Target, flagellar protein FliT from Chitinibacteraceae: MEELDTTQLLTAFNLLTRRMLGEARNARWDDMLADQQVWLTLQDELRDIQWENYSPEQRDVLKTLLVDTQQAIDELTALCAVWRPQLAAMLNGLHNSSRLRSAYRV

Starting minibinder: MEEIKKFLKEMLKLVEKYEKSGLSKVEIIQKIAKEAKKIMKKNPENPILKAVILFFINWIYINGGAEAAKEFINDLLEIIEEIEKEDKQ

Nothing was measured in the lab: every structure and every effect below was computed by a prediction model.

## Round 1

Q30L/I48V/F55H left predicted affinity about level, and the starting design remained the current lead. On the binder's third helix, H55 kept the phenylalanine's packing against target W29, W83 and L87 and added a hydrogen bond to Q86. The smaller V48 still reached target M90 and L94, while L30 settled against target Q37. These modest changes brought no net benefit.

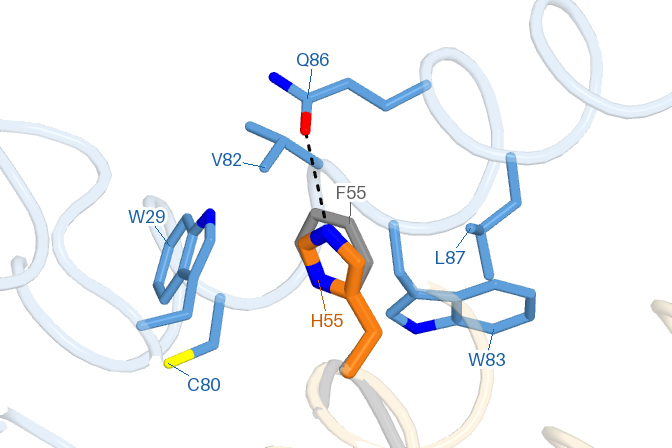
F55H among target W29, W83, Q86 and L87, with the old side chain gray, the new one orange and target residues blue. In every panel, a dashed line is a polar contact in that particular model; the description keeps to bonds found in a majority of the models.

## Round 2

K50R/F55H/E86K increased predicted affinity, and all three mutations were carried forward. Binder R50 preserved the lysine's salt bridge to target D30. H55 again lay against target W29, W83 and L87, this time without touching Q86, and binder position 86 had no steady contact with either charge. Elsewhere, binder I4 reached target L91 and V26 reached D44. No single mutation could be credited.

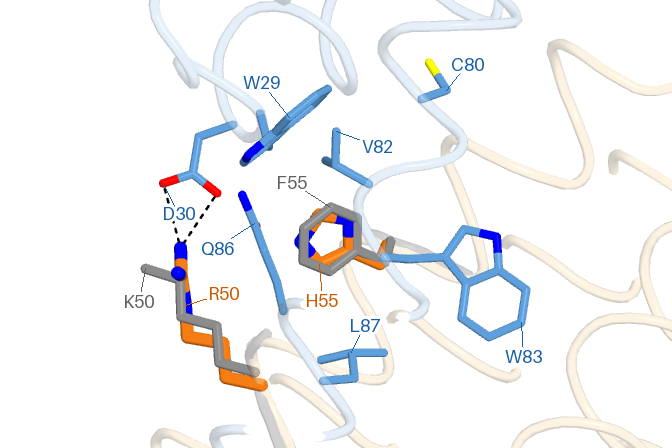
F55H and K50R with target W29, D30, W83, Q86 and L87.

## Round 3

With I29G/N58D, predicted affinity fell sharply, and the current lead stayed. The complex could no longer be modelled reliably. Binder I29 had packed on target L40, while N58 had rested on M32 and hydrogen-bonded to Q36 and the backbone of W29. Glycine removes a side chain and tends to destabilize helices, and aspartate cannot donate hydrogen bonds as an amide does, so either could have been responsible.

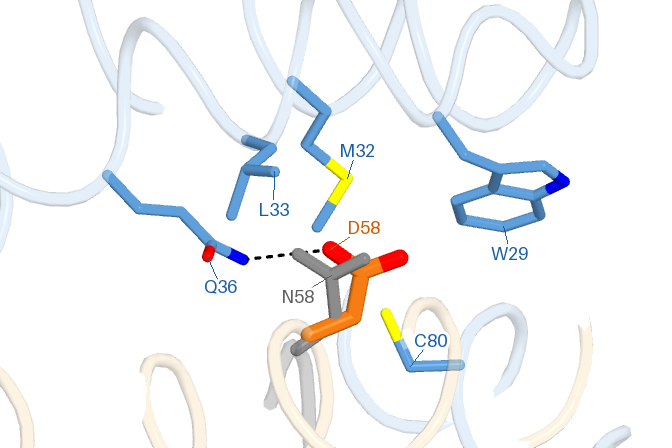
N58D with target W29, M32, L33 and Q36.

## Round 4

H55F/I62E was expected to hurt badly and was not kept. No dependable binding arrangement emerged. Binder I62 had occupied a hydrophobic patch formed by target M32, W39, L76 and T77, where burying a charged glutamate would be costly. That seemed the likelier cause, since H55F only restored the starting residue.

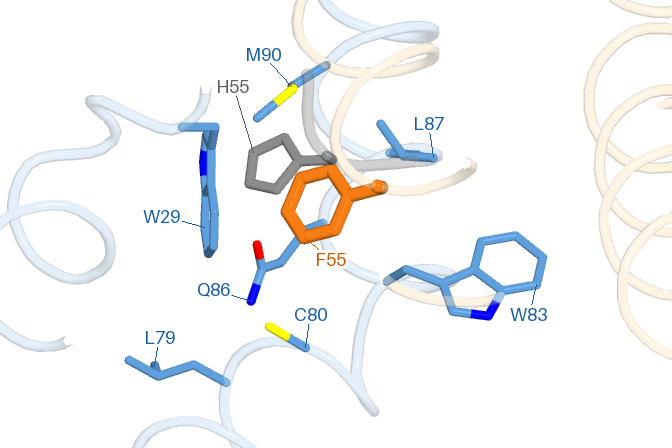
H55F with target W29, W83, Q86 and L87.

## Round 5

R50K/N58R produced a large decrease in predicted affinity and was dropped. Binder R58 packed on target W29 and M32 but made neither of the asparagine's hydrogen bonds. K50 lost the salt bridge to target D30, and nearby H55 came away from W29. Lysine had formed that bridge in the starting design, which suggested that the long arginine at 58 had disturbed this part of the helix.

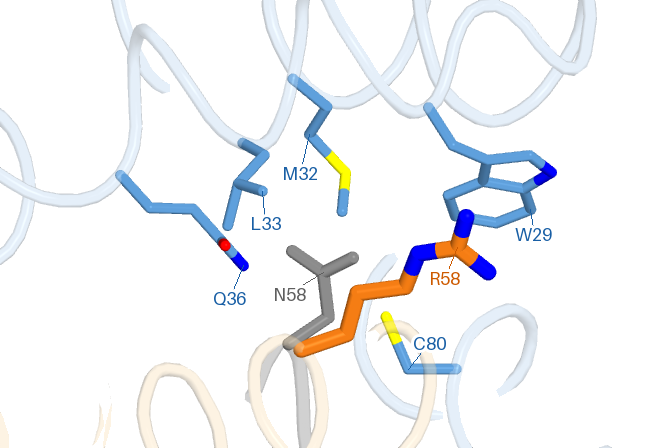
N58R with target W29, M32, L33 and Q36.

## Round 6

Predicted affinity dropped steeply with R50Q/D75Q/I83F, leaving the current lead in place. Binder Q50 no longer engaged target D30, and Q75 offered target R84 a hydrogen bond instead of a salt bridge. The bridges from binder E71 to R84 and from D87 to target R99 also disappeared. F83 touched target L91, N92 and H95 just as isoleucine had. Lost charge pairing was a plausible explanation, although the bulkier ring could have contributed.

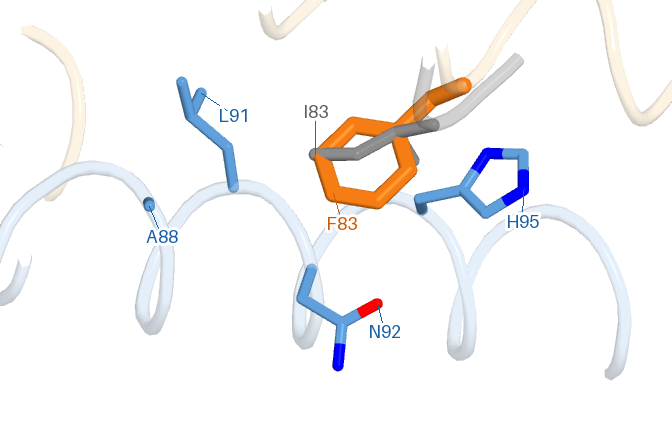
I83F with target A88, L91, N92 and H95.

## Round 7

L54I/W59V/E84T was expected to make little difference and was not adopted. Binder I54 kept target W29 but gave up D30 and L33. V59 kept target W83 but could not span to C80 and A81 as tryptophan had. Binder position 84 only grazed target H95 before and after. In this combination, the lost packing appeared dispensable.

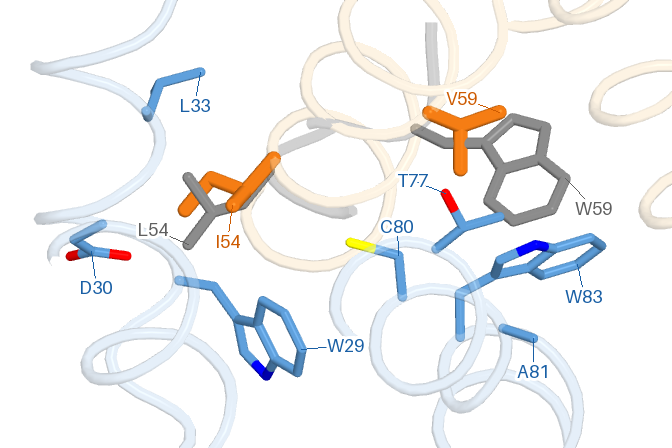
L54I and W59V with target W29, D30, L33, C80, A81 and W83.

## Round 8

I48V/N63V/D87S was expected to help and became the current lead. Binder V48 retained target M90 and L94, and V63 brushed T77 as lightly as asparagine had. Near the binder's C-terminus, S87 kept the hydrogen bond to target H95, while the salt bridge to R99 gave way to simple packing. Binder I62 also gained target Q36. These small shifts did not clearly explain the improvement.

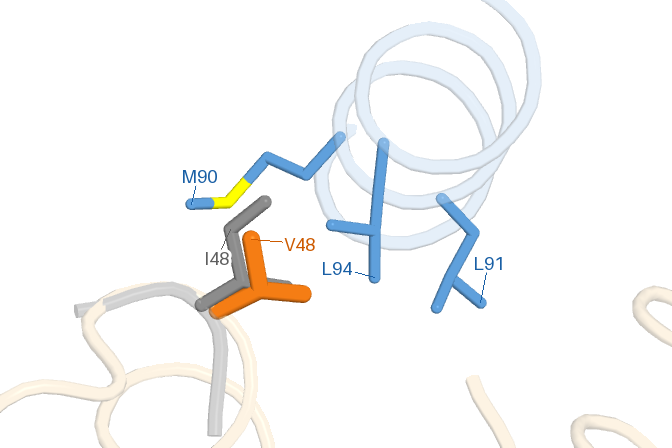
I48V with target M90, L91 and L94.

## Round 9

Predicted affinity rose with N46R/L54I, and both mutations joined the current lead. Binder position 46, in the loop before the third helix, made no lasting contact as either residue. I54 again touched only target W29, giving up D30 and L33, and binder K37 eased away from L33. The contacts did not account for the gain. L54I had been part of a neutral set in round 7, so its own share was uncertain.

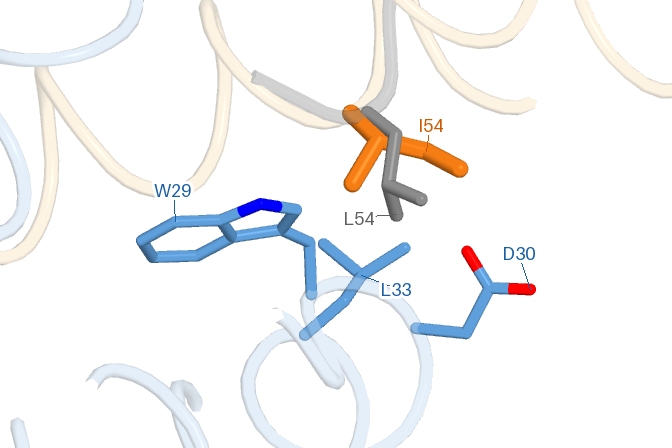
L54I with target W29, D30 and L33.

## Round 10

K17E/V26A/K42E had essentially no effect on predicted affinity and was set aside. The charge reversals, on the binder's first and second helices, involved residues with no steady target contact. The shorter A26 lost target D44 but still met L40, which binder Q30 now touched too. This edge of the interface seemed to tolerate a smaller side chain.

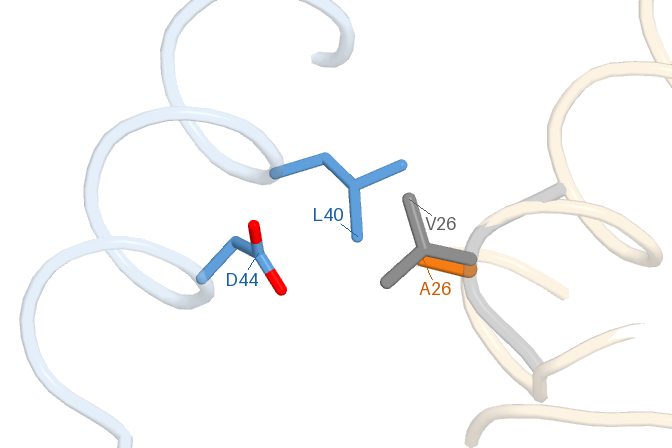
V26A with target L40 and D44.

## Round 11

Y61F/D75E/L76F lowered predicted affinity greatly, so the current lead was unchanged. Each new residue kept its predecessor's target partners: Q36 and L40 for F61, W83 and the R84 salt bridge for E75, and L87 and L91 for F76. However, binder M1 lost target H95, I4 lost L91 and I62 lost Q36. The larger side chains on the fourth helix may have shifted the fit, but the contacts identified no culprit.

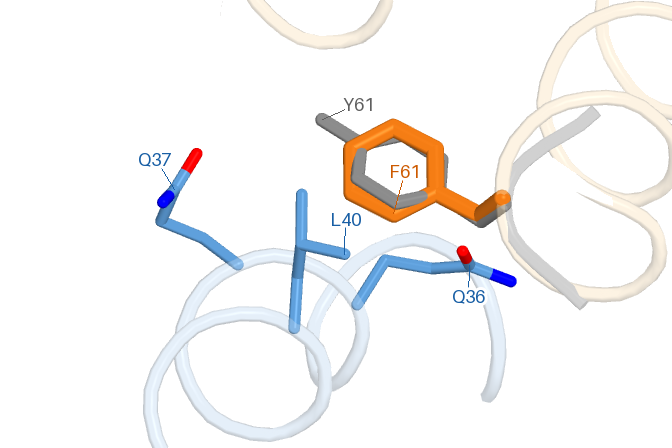
Y61F with target Q36, Q37 and L40.

## Round 12

A51I/H55M was expected to hurt substantially and was discarded. Binder I51 packed on target M90 as alanine had, and M55 kept W29, W83 and L87 while adding Q86. The contacts therefore offered little explanation. A branched side chain might have crowded position 51, or flexible methionine might have suited the target's tryptophans less well than a flat ring.

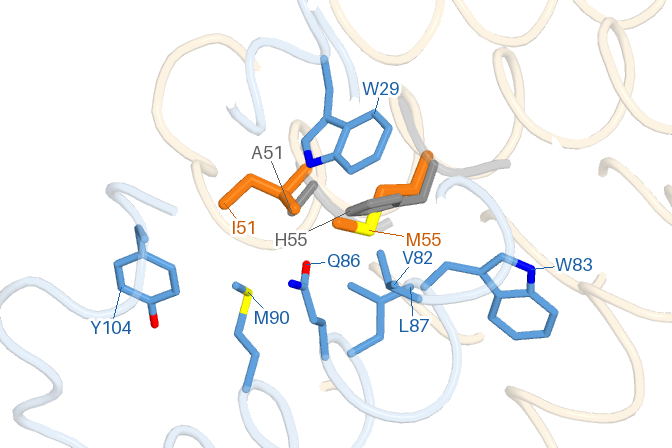
H55M and A51I with target W29, W83, Q86, L87 and M90.

## Round 13

Predicted affinity held steady with K42E/E67K, which was not carried forward. Neither binder position engaged the target consistently, before or after, and the only addition was binder K37 against target L33. As in round 10, reversing charges away from the interface appeared to matter little.

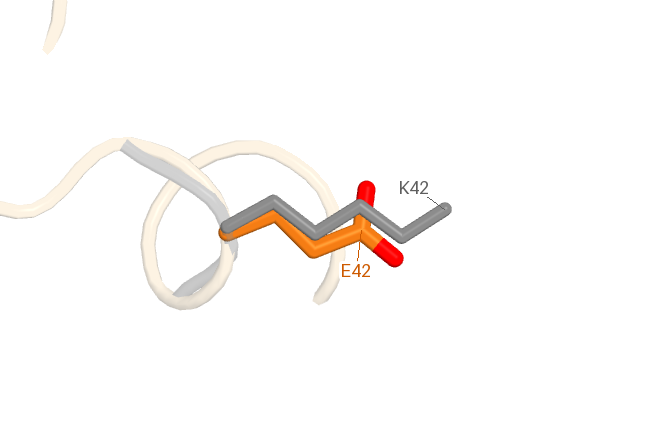
K42E, with no target residue close enough to be drawn.

## Round 14

K37R/Y61Q/D75N decreased predicted affinity, and the current lead stood. Binder R37 gained hydrogen bonds to target Q36 and the L33 backbone, and Q61 added W39 to the tyrosine's partners, Q36 and L40. Meanwhile, neutral N75 lost the salt bridge to target R84, and binder I62 lost Q36. The missing charge or the missing aromatic ring may have outweighed the new contacts.

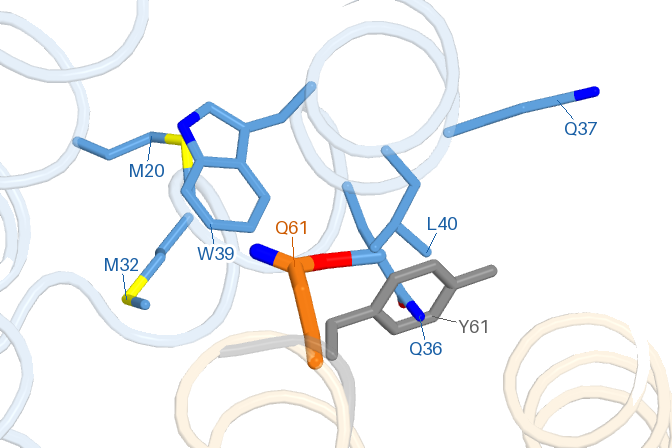
Y61Q with target Q36, Q37, W39 and L40.

## Round 15

H55F/S87D, a return to two starting residues, was expected to be roughly neutral and was not kept. Binder F55 added target V82 and Q86 to W29, W83 and L87, while D87 held on to H95 and restored the R99 salt bridge. Either ring thus seemed acceptable at 55, and the bridge seemed optional. This also strengthened the case against I62E in round 4.

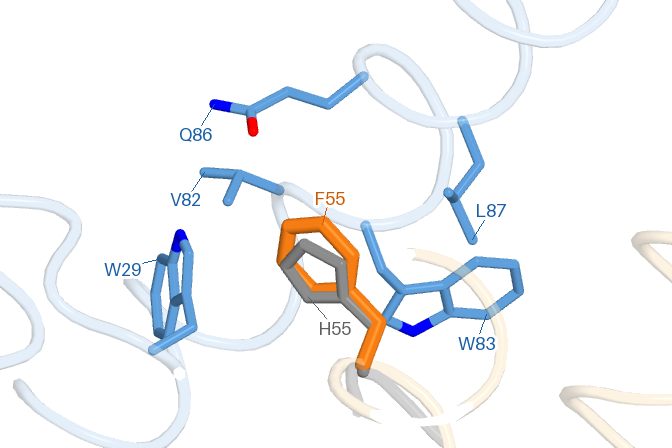
H55F with target W29, V82, W83, Q86 and L87.

## Round 16

A large loss of predicted affinity followed N58Q/W59L/F72Y, and the set was dropped. Binder Q58 packed on target W29, M32 and C80 but lost the hydrogen bonds to Q36 and the backbones of W29 and L33. L59 only skimmed the tryptophan's former partners, while Y72 kept target W83 and L87. Because valine had been tolerated at 59, suspicion fell mainly on position 58, where even one extra methylene might misplace the amide.

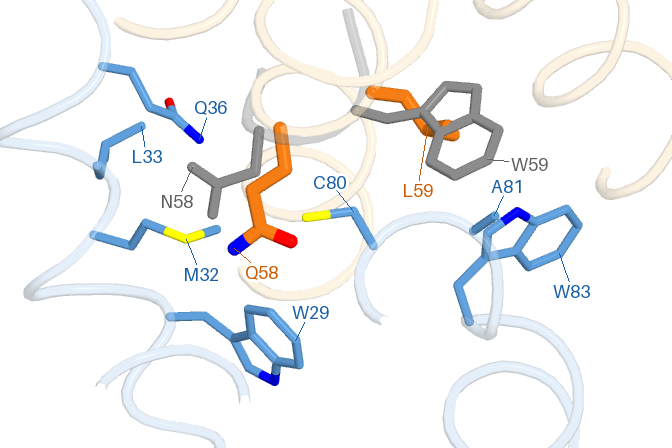
N58Q and W59L with target W29, M32, L33, Q36, C80, A81 and W83.

## Round 17

H55I/F72I/D75E was expected to hurt severely and did not replace the current lead. Binder I55 retained the histidine's partners, but I72 lost the phenylalanine's hold on target W83 and L87. E75 kept its salt bridge to target R84 while leaving W83, and binder V52 slipped off L87. Poorer coverage of this hydrophobic surface, with both rings gone, was a reasonable explanation.

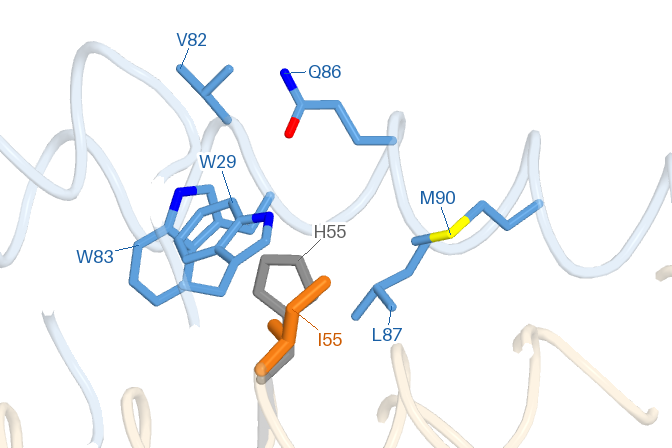
H55I with target W29, W83, Q86 and L87.

## Round 18

M1F/S87M cut predicted affinity heavily and was set aside. At the binder's N-terminus, F1 kept target L91 but lost H95. M87 still touched H95 but lacked the hydrogen bond that both serine and aspartate had made. Binder I4 also left target L91, and V48 left M90 and L94, suggesting that the bulkier residues had displaced this stretch of target helix.

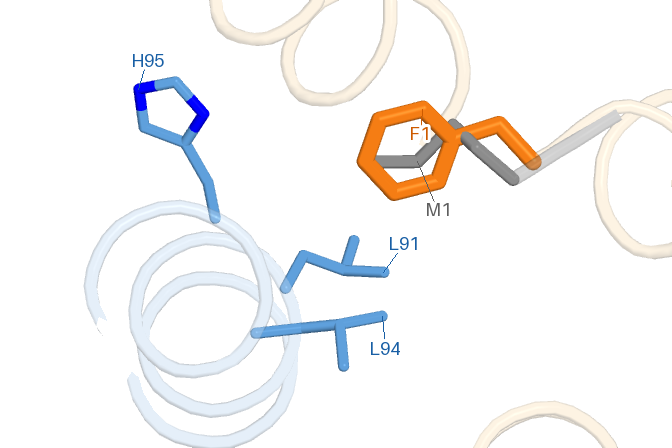
M1F with target L91, L94 and H95.

## Round 19

I80E/I83K/E84I was expected to hurt, and the current lead was retained. Binder E80 scarcely reached target L91. K83 hydrogen-bonded to the L91 backbone but gave up the isoleucine's packing on L91, N92 and H95, and I84 had no steady contact. Binder V48 again lost target M90 and L94. Charged side chains probably made a poor surface for the target's leucine, and a new contact between binder A51 and target Y104 did not compensate.

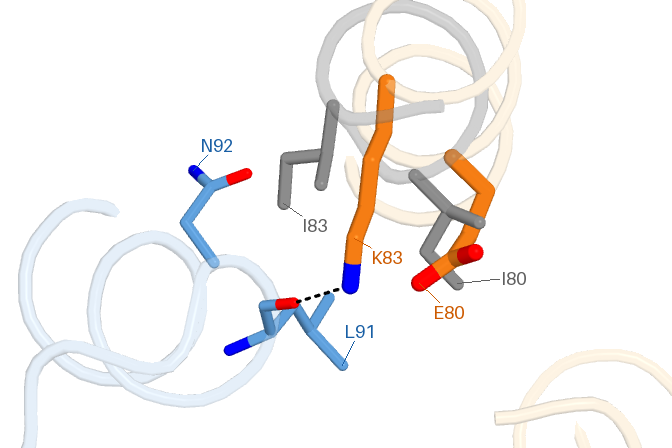
I83K and I80E with target L91 and N92, with the old binder laid onto the new pose.

## What the predictions favored

The best design came from round 9 and carried N46R/I48V/K50R/L54I/F55H/N63V/E86K/D87S. Its interface was confidently modelled, and its predicted affinity was far above that of the start.

Final minibinder: MEEIKKFLKEMLKLVEKYEKSGLSKVEIIQKIAKEAKKIMKKNPERPVLRAVIIHFINWIYIVGGAEAAKEFINDLLEIIEEIEKKSKQ

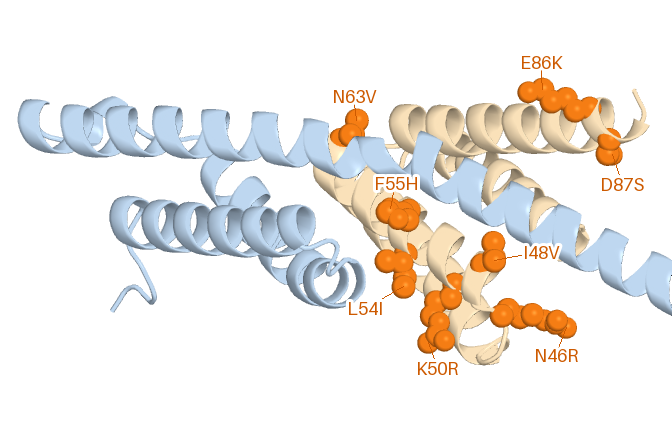
The final complex, with the target pale blue, the binder pale orange and side chains that differ from the start as orange spheres.

Mutations always came in groups, so the preferences at individual positions were inferences. The binder's third and fourth helices carried most of the interface. On the third, the predictions favored asparagine at 58, hydrogen-bonding to target Q36 and the W29 and L33 backbones, and a hydrophobic residue at 62, against target M32, W39, L76 and T77. They also favored a small residue at 51, histidine or phenylalanine at 55, and tyrosine at 61.

On the fourth helix, they favored phenylalanine at 72 against target W83 and L87, aspartate at 75 paired with R84, and aliphatic residues at 76, 80 and 83 around L91. Position 87 suited a short hydrogen-bonding partner for target H95. Binder R50 was retained, but its bridge to target D30 was not steady in the final model.

Smaller residues at binder positions 26 and 59 were tolerated, as were charge reversals away from the interface. The changes to avoid, by these predictions, were replacing N58, putting charge into the hydrophobic sites at 62, 80 or 83, removing the rings at 55 and 72, and adding bulk near target M90, L91 and H95.